The target was [Ribosomal protein bS18]-alanine N-acetyltransferase from Secundilactobacillus.

Target sequence: MQNLRVQMATEAELIPLVKACARIATRAYSSGTGWTLKDFQADMGAAHRVYTVIYNGNQLVGYVGAVKVLDQVDITGVAVDPAYQRKGWAFKMISRLITSLEANTQVFLEVRKSNLAARHLYQRVGFTAINVRKAYYTHPDEDAILMKLSI

Starting nanobody (VHH), numbered sequentially along the chain: QVQLQESGGGLVQAGDSLRLSCTTSGSISSIYRMGWFRQAPGEEREFGASIIGDVNTFYADSVKGRFTISRDNAKNTVYLQMNSLKAEDTAVYYCAALARIGGRDGPFLPYWGQGTQVTVSS

A model of the two together, with the target as the first chain:
Amino acid sequence: MQNLRVQMATEAELIPLVKACARIATRAYSSGTGWTLKDFQADMGAAHRVYTVIYNGNQLVGYVGAVKVLDQVDITGVAVDPAYQRKGWAFKMISRLITSLEANTQVFLEVRKSNLAARHLYQRVGFTAINVRKAYYTHPDEDAILMKLSI
Amino acid sequence: QVQLQESGGGLVQAGDSLRLSCTTSGSISSIYRMGWFRQAPGEEREFGASIIGDVNTFYADSVKGRFTISRDNAKNTVYLQMNSLKAEDTAVYYCAALARIGGRDGPFLPYWGQGTQVTVSS
């Protein structure tokens, strides 16, 4: 019986979650383009981090990472374990993050131009495309769509 | 690694203009976002302006229409043009960056400059 819960991770929970996030990223980005364990160690050990997570019981199955400096928020990564994908959990995690933020907060992200599913997801949350960042991604090289949500 | 050096602060009169500069070491194309924050005496640091890429600029309500952030890639420099300065703009101005470690796909790390004093007398 699955008992999935979406919640904000506390600051104290971040370092203990590093391995679980890395495992999810490895599974979700099977072509090897996701963050490594070392990347999550650096990110989740740094100041200004906000993570929204989803658990199945005691098992982490998804995350949204962000950097928050005052009223400026940059989403850095969104992943759901493949076994739980296409069930609206990414939408719920991003929505939970958005509802945790104060009025007048500006939220930003980049997404691969070709990733239509993620772009539709972000539009459904309320993000709008504001510009293109040429050749922002690698492996393969690809433009990014810069998206913004004002709360 | 990214290092930030501010310059251009000083004492000016209300109504004057001043341009702050922030020179980066390292490729500015590895920097996700540059920005300016400020801290008046006895107050908390607050957002002023930021730029993502070359052209996406954002401002706090208190400085909109008076301040302009811009970037010169040839000089690895980000500027804050401050016009119509008021006494309330008196603060230490900090350049800040969110830059990736490990290339374009790594995590963001925050970097701060040392700050430059701007004093606006009436």
């Amino acid at each position: 019986m699955q008992n999935l819960r979406v919640q904000m991770a506390t600051e104290a929970e971040l370092i203990p979650l590093v391995k679980a996030c890395a495992r999810i990223a490895t599974r979700a980005y099977s072509s090897g383009t996701g963050w490594t364990l070392k990347d999550f160690q650096a990110d989740m050990g740094a100041a200004h981090r906000v993570y929204t997570v989803i658990y199945n019981g005691n098992q982490l199955v998804g995350y949204v990472g962000a950097v928050k400096v005052l009223d400026q928020v940059d989403i850095t990564g969104v992943a759901v374990d493949p076994a739980y994908q296409r069930k609206g959990w990414a939408f719920k995690m991003i929505s939970r993050l958005i509802t945790s933020l104060e009025a007048n907060t500006q939220v930003f992200l980049e997404v691969r131009k070709s990733n239509l599913a993620a772009r539709h997801l972000y539009q459904r949350v309320g993000f709008t495309a504001i510009n293109v960042r040429k050749a922002y991604y690698t492996h393969p090289d690809e433009d990014a769509i810069l998206m913004k949500l004002s709360i | 690694q990214v290092q930030l050096q501010e310059s251009g602060g000083g004492l000016v009169q209300a109504g004057d203009s001043l341009r702050l500069s922030c020179t980066t070491s390292g490729s500015i194309s590895s920097i996700y976002r540059m920005g300016w924050f400020r801290q008046a005496p006895g107050e908390e640091r607050e957002f002023g302006a930021s730029i993502i890429g070359d052209v996406n600029t954002f401002y706090a309500d208190s400085v909109k229409g008076r301040f302009t952030i811009s970037r010169d890639n040839a000089k690895n420099t980000v500027y804050l043009q401050m016009n119509s300065l008021k006494a309330e703009d008196t603060a230490v101005y900090y350049c800040a960056a969110l830059a990736r470690i490990g290339g374009r796909d790594g995590p963001f790390l925050p970097y701060w400059g040392q700050g430059t004093q701007v004093t606006v007398s009436s």

All structures and outcomes described here were predicted by computation, and none was measured.

## Variant 1: S50I

S50, in CDR2 of the starting design that served as the initial reference, made only glancing contact with target Q72. S50I was predicted to strongly disfavor binding. The variant could not be placed reliably on the target, so its contacts were unknown. A bulkier, branched side chain may not have fitted beside Q72. Serine was retained.

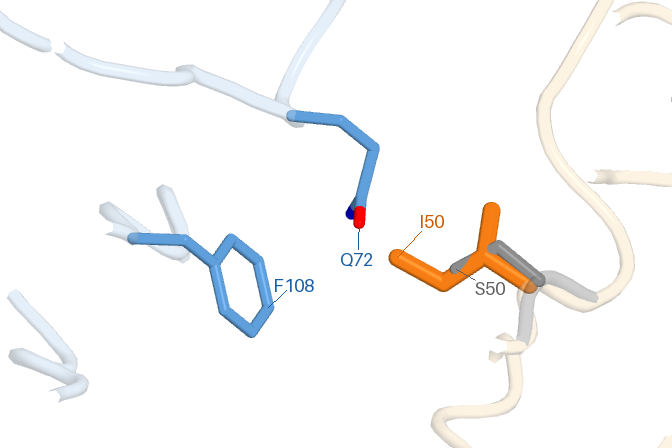
S50I laid onto the earlier design's pose, with the old side chain in gray, the new one in orange, and target Q72 and F108 in blue. Dashes in these pictures mark polar contacts in a single prediction; the description keeps to bonds found in a majority of the models.

## Variant 2: R104D

R104D reversed the charge of a CDR3 residue that hydrogen-bonded to the backbone of target A135 and lay against Y136. Its predicted effect on binding was negligible. D104 kept no consistent contact, and binder R100, D105 and F108 lost interactions with target Y136, W35 and V67, respectively, while binder P107 reached target A42. The arginine's contacts therefore seemed dispensable. The reference was unchanged.

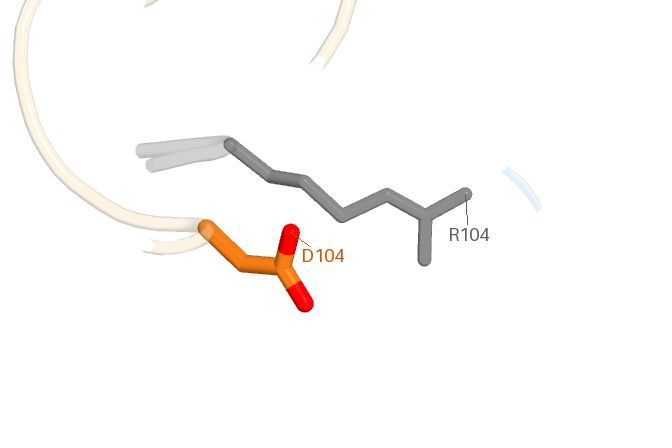
R104D, with the old binder laid onto the new pose and no target residue near enough to be drawn.

## Variant 3: P107L

P107 in CDR3 rested against target W35, D39 and D43. In the model, P107L left complex formation essentially unaffected. Leucine kept W35 and D43 and exchanged D39 for A42, while binder Y32 lost its hydrogen bond to target D74. One nonpolar side chain apparently covered this largely helical patch about as well as the other. The mutation was not carried forward.

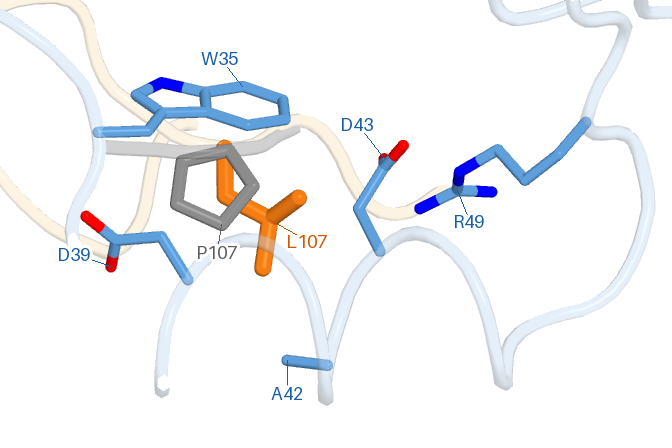
P107L with target W35, D39, A42, D43 and R49.

## Variant 4: L109V

L109 in CDR3 only grazed target A46 and R49. With L109V, predicted binding came out stronger than for the reference. Valine merely brushed R49, and hydrogen bonds from binder Y32 to target D74 and from binder R33 to target Q72 were lost, so the contacts did not explain the gain. A smaller, β-branched residue may have suited the conformation of the loop. This variant became the reference.

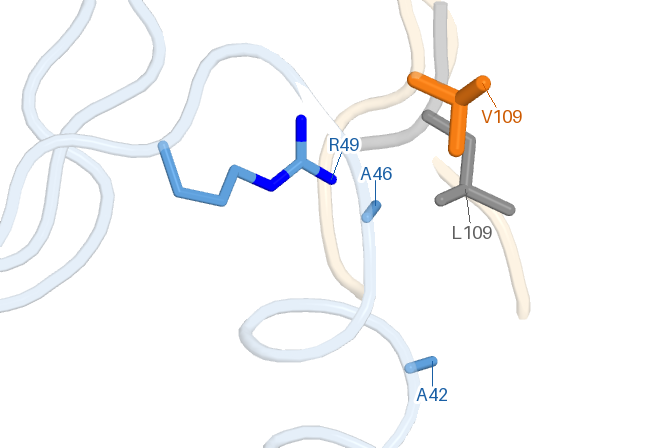
L109V with target A42, A46 and R49.

## Variant 5: F58H

F58 in CDR2 lay against target F108, I130 and K148. F58H rendered the binder far less potent in the prediction. Histidine retained only the contact with target F108, although binder Y32 regained its interactions with target D74. This patch, formed by two hydrophobic residues and probably the aliphatic stem of the lysine, seemed poorly suited to a smaller, more polar ring. Phenylalanine was retained.

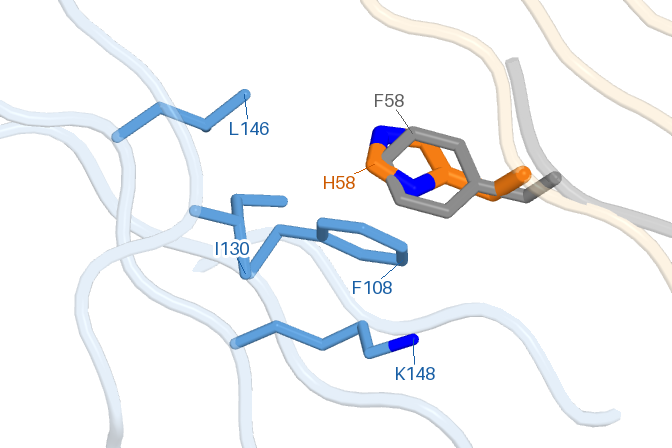
F58H with target F108, I130, L146 and K148.

## Variant 6: G53L

G53 in CDR2 made marginal contact with target R133. Applied to this binder, G53L was predicted to be highly detrimental to binding. Leucine pressed against R133, binder N56 lost contact with target L146, and binder R33 recovered its hydrogen bond to target Q72. These changes did not readily explain so large a penalty. Leucine may have disturbed the loop while offering the charged arginine no polar partner. The reference was unchanged.

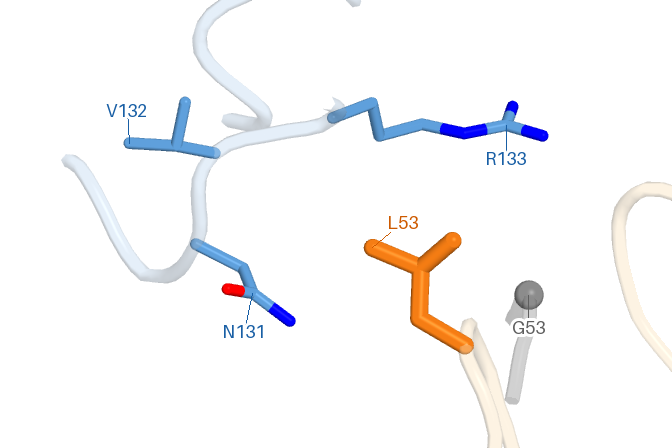
G53L with target N131, V132 and R133.

## Variant 7: P110L

P110 in CDR3 sat against target H48 and V69. P110L was predicted to favor binding. Leucine kept both partners, while binder Y32 regained its hydrogen bond and close contact with target D74, and binder R33 its hydrogen bond to target Q72. Replacing proline may have freed the backbone to seat the binder better while preserving a nonpolar contact. This variant, carrying L109V and P110L, became the reference.

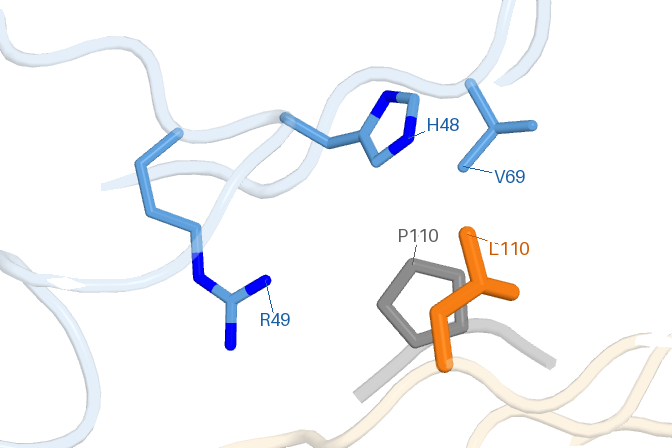
P110L with target H48, R49 and V69.

## Variant 8: R104N

R104N replaced a CDR3 arginine that had no persistent target contact in the current reference. The prediction showed no appreciable effect on binding. N104 lay against target Y136 and formed hydrogen bonds with it involving the backbone of each residue, while binder Y32 lost its packing against target D74. As with R104D, contacts with this target loop seemed to count for little, perhaps because they were exposed to water. The mutation was not adopted.

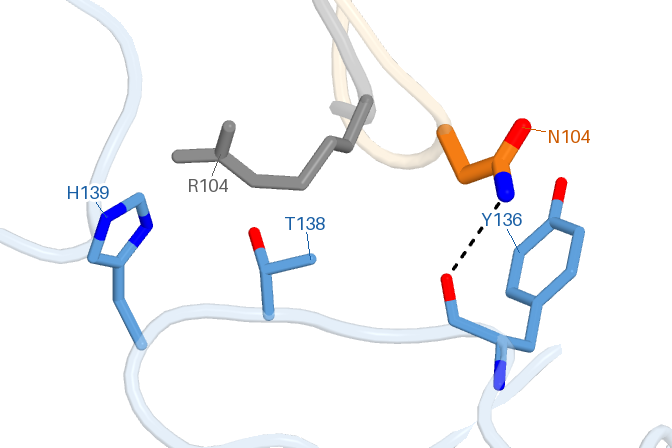
R104N with target Y136, T138 and H139.

## Variant 9: Y32M

Y32 in CDR1 lay against target D74 and E110 and hydrogen-bonded to both. According to the model, Y32M likely disfavored complex formation. Methionine still touched both acidic residues but formed neither hydrogen bond, and binder N56 lost contact with target L146. Filling the space was apparently insufficient at a site where a rigid ring bearing a hydroxyl could engage the carboxylates. Tyrosine was retained.

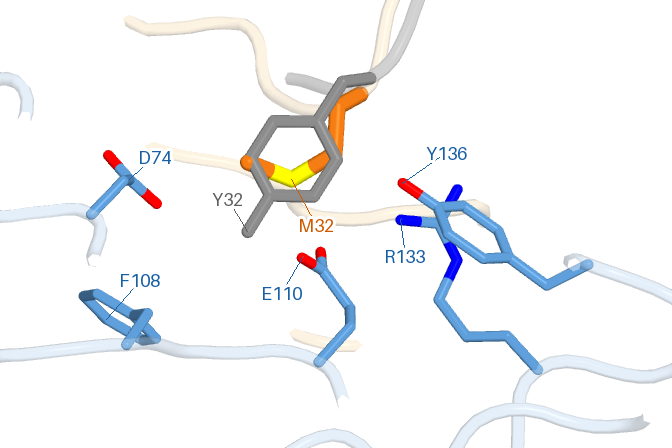
Y32M with target D74, F108, E110, R133 and Y136.

## Variant 10: R33A

R33 in CDR1 formed a salt bridge with target D74, hydrogen-bonded to target Q72 and leaned on target F108. R33A sharply reduced the binder's predicted potency. No dependable binding geometry emerged for the variant. Truncation removed the charge, the hydrogen-bond donors and the long aliphatic stem together, so arginine appeared to be an anchor, although these contributions could not be separated. The reference was unchanged.

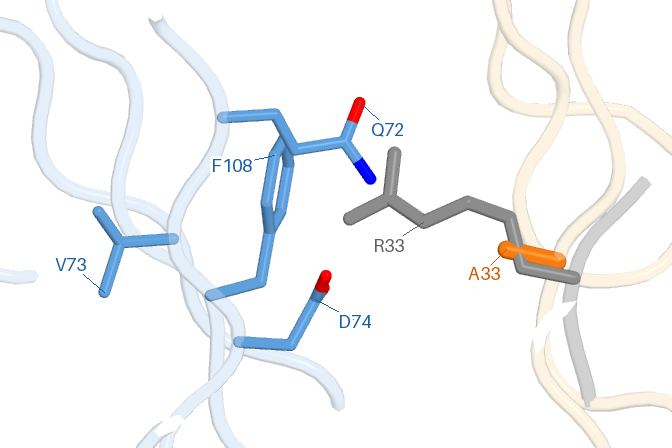
R33A with target Q72, V73, D74 and F108.

## Variant 11: L98K

L98 in CDR3 abutted target D74. With L98K, computed binding came out weaker than for the reference. Lysine kept that contact and added a salt bridge to D74, and other CDR3 residues also gained contacts. However, binder Y32 lost its packing against D74, and binder R33 its hydrogen bond to target Q72. Because D74 was already paired with R33, a second cation may have competed with the arginine without repaying the cost of shedding water. Leucine was retained.

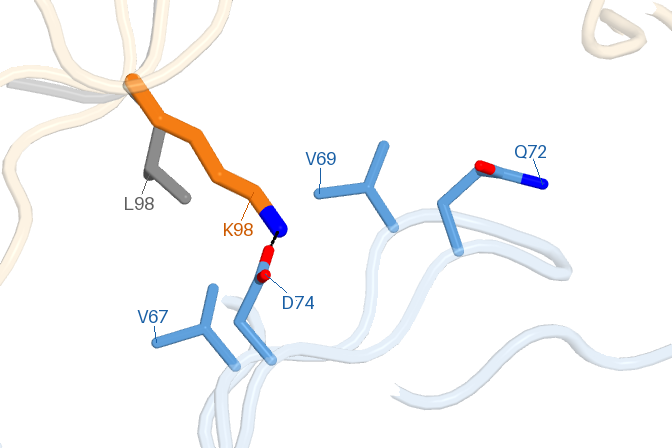
L98K with target V67, V69, Q72 and D74.

## Variant 12: N56D

N56 in CDR2 hydrogen-bonded to target N131 and lay against both N131 and L146. N56D was predicted to be neutral for binding. Aspartate reproduced all these contacts, although binder Y32 no longer sat closely against target D74. Size and the ability to hydrogen-bond probably mattered more here than charge. The mutation was not carried forward.

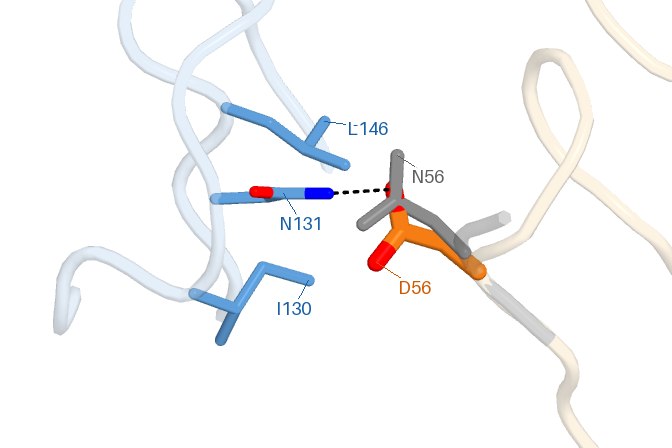
N56D with target I130, N131 and L146.

## Variant 13: P107Y

P107Y placed an aromatic ring where the CDR3 proline touched target W35, D39 and D43. The mutation had a neutral influence on predicted binding. Tyrosine kept these partners and added target A42, while binder Y32 lost its packing against target D74. Together with P107L, this suggested a permissive surface that accepted extra bulk without rewarding it. The reference was unchanged.

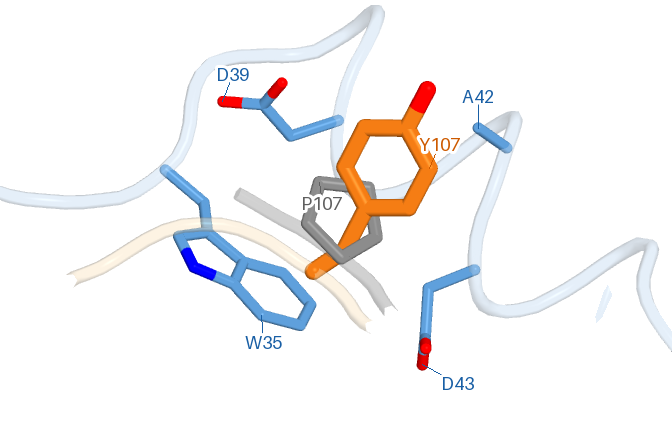
P107Y with target W35, D39, A42 and D43.

## Variant 14: G53D

G53D introduced a negative charge where the CDR2 glycine skimmed target R133. Essentially no effect on binding was predicted. D53 formed a salt bridge with R133, but binder Y32 lost both its hydrogen bond and its packing with target D74. The new ion pair may have been offset by those losses or by the cost of desolvation. The mutation was not adopted.

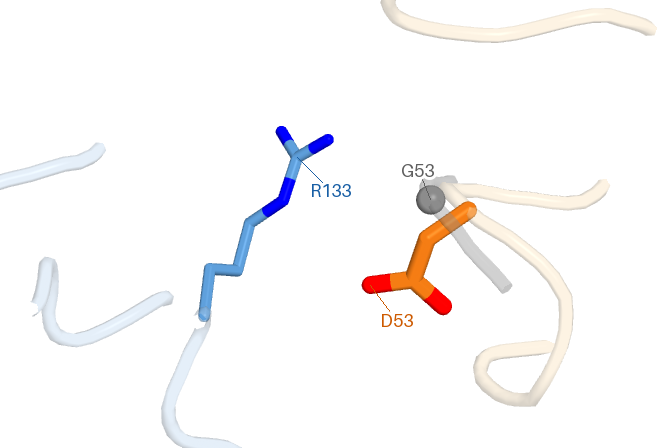
G53D with target R133.

## Variant 15: G53W

G53W replaced the same glycine, still in slight contact with target R133, with a large aromatic residue. The model indicated that it favored complex formation. W53 hydrogen-bonded to target E110 and nestled against E110, N131, V132, R133, A144, I145 and L146. Elsewhere, binder R100 lost its hydrogen bond to target Y136, and binder R104 approached the similarly charged target R133. The flat indole, with its NH donor, probably outweighed these costs by covering a strand surface that neither leucine nor aspartate had spanned. This variant became the reference.

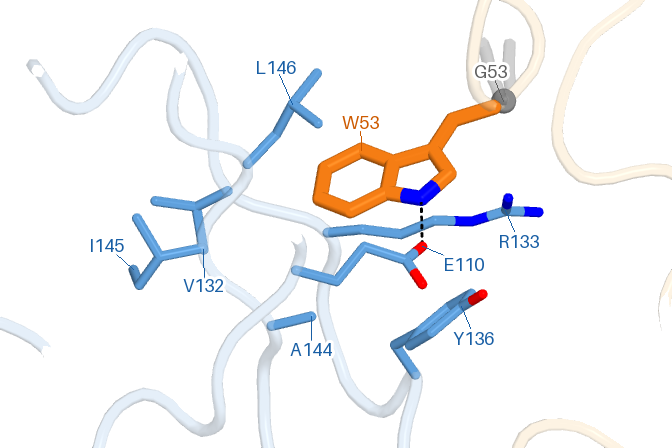
G53W with target E110, V132, R133, Y136, A144, I145 and L146.

## Variant 16: F108N

Binder F108, in CDR3, rested against target V67 and T76 and hydrogen-bonded through its backbone to target R49. With F108N, predicted binding came out far weaker than for the reference. Asparagine kept T76 and hydrogen-bonded to target E110 but lost V67 and R49. Binder W53 lost its interactions with E110, while binder D54 gained a salt bridge to target R133. The small amide probably gave up hydrophobic burial and may also have competed with W53 for E110. Phenylalanine was retained.

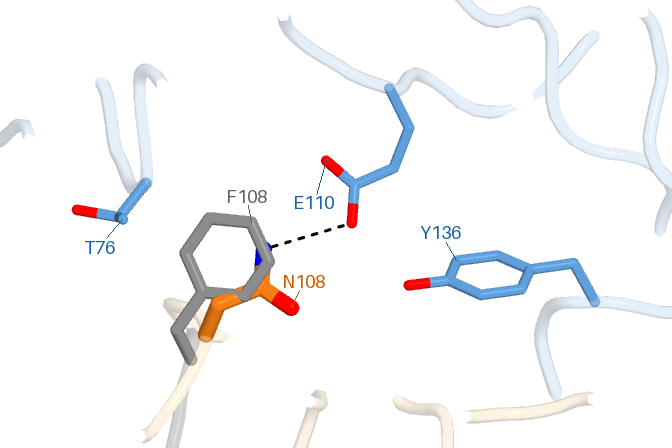
F108N with target T76, E110 and Y136, the old binder being laid onto the new pose.

## Final design

The best design overall was variant 15, which combined G53W, L109V and P110L. It was predicted to bind far better than the starting design, and its interface was modelled with confidence.

Final sequence: QVQLQESGGGLVQAGDSLRLSCTTSGSISSIYRMGWFRQAPGEEREFGASIIWDVNTFYADSVKGRFTISRDNAKNTVYLQMNSLKAEDTAVYYCAALARIGGRDGPFVLYWGQGTQVTVSS

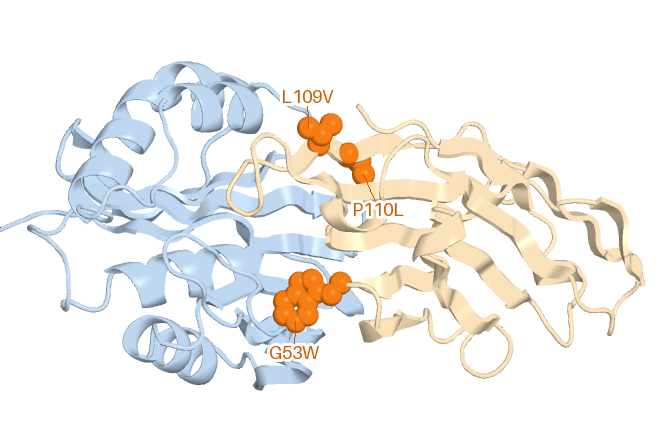
The whole final complex, with the target in pale blue, the binder in pale orange, and the side chains introduced by G53W, L109V and P110L as orange spheres.

## What the predictions favored

At target D74 and E110, the predictions favored side chains that combined packing with hydrogen-bond donation. Binder R33 paired with D74 and also bonded to target Q72, binder Y32 lay against both acids, and binder W53 bonded to E110 while covering the neighboring strands. Hydrophobic residues appeared to carry much of the remaining interface: binder F58 against target F108, I130 and K148, binder F108 against target V67 and T76, and binder L110 against target H48 and V69. Valine was preferred to leucine at binder position 109, for reasons the contacts did not reveal.

The predictions argued against truncating binder R33, replacing Y32 with a nonpolar chain, or exchanging F58 or F108 for smaller polar residues. They also disfavored isoleucine in place of the small S50, leucine at position 53, and a second positive charge beside target D74 at position 98. Binder positions 56, 104 and 107 tolerated the substitutions tried but gained nothing from them. Neither salt bridge introduced at position 53 or 98 improved predicted binding, whereas broad aromatic packing with a hydrogen bond at position 53 did.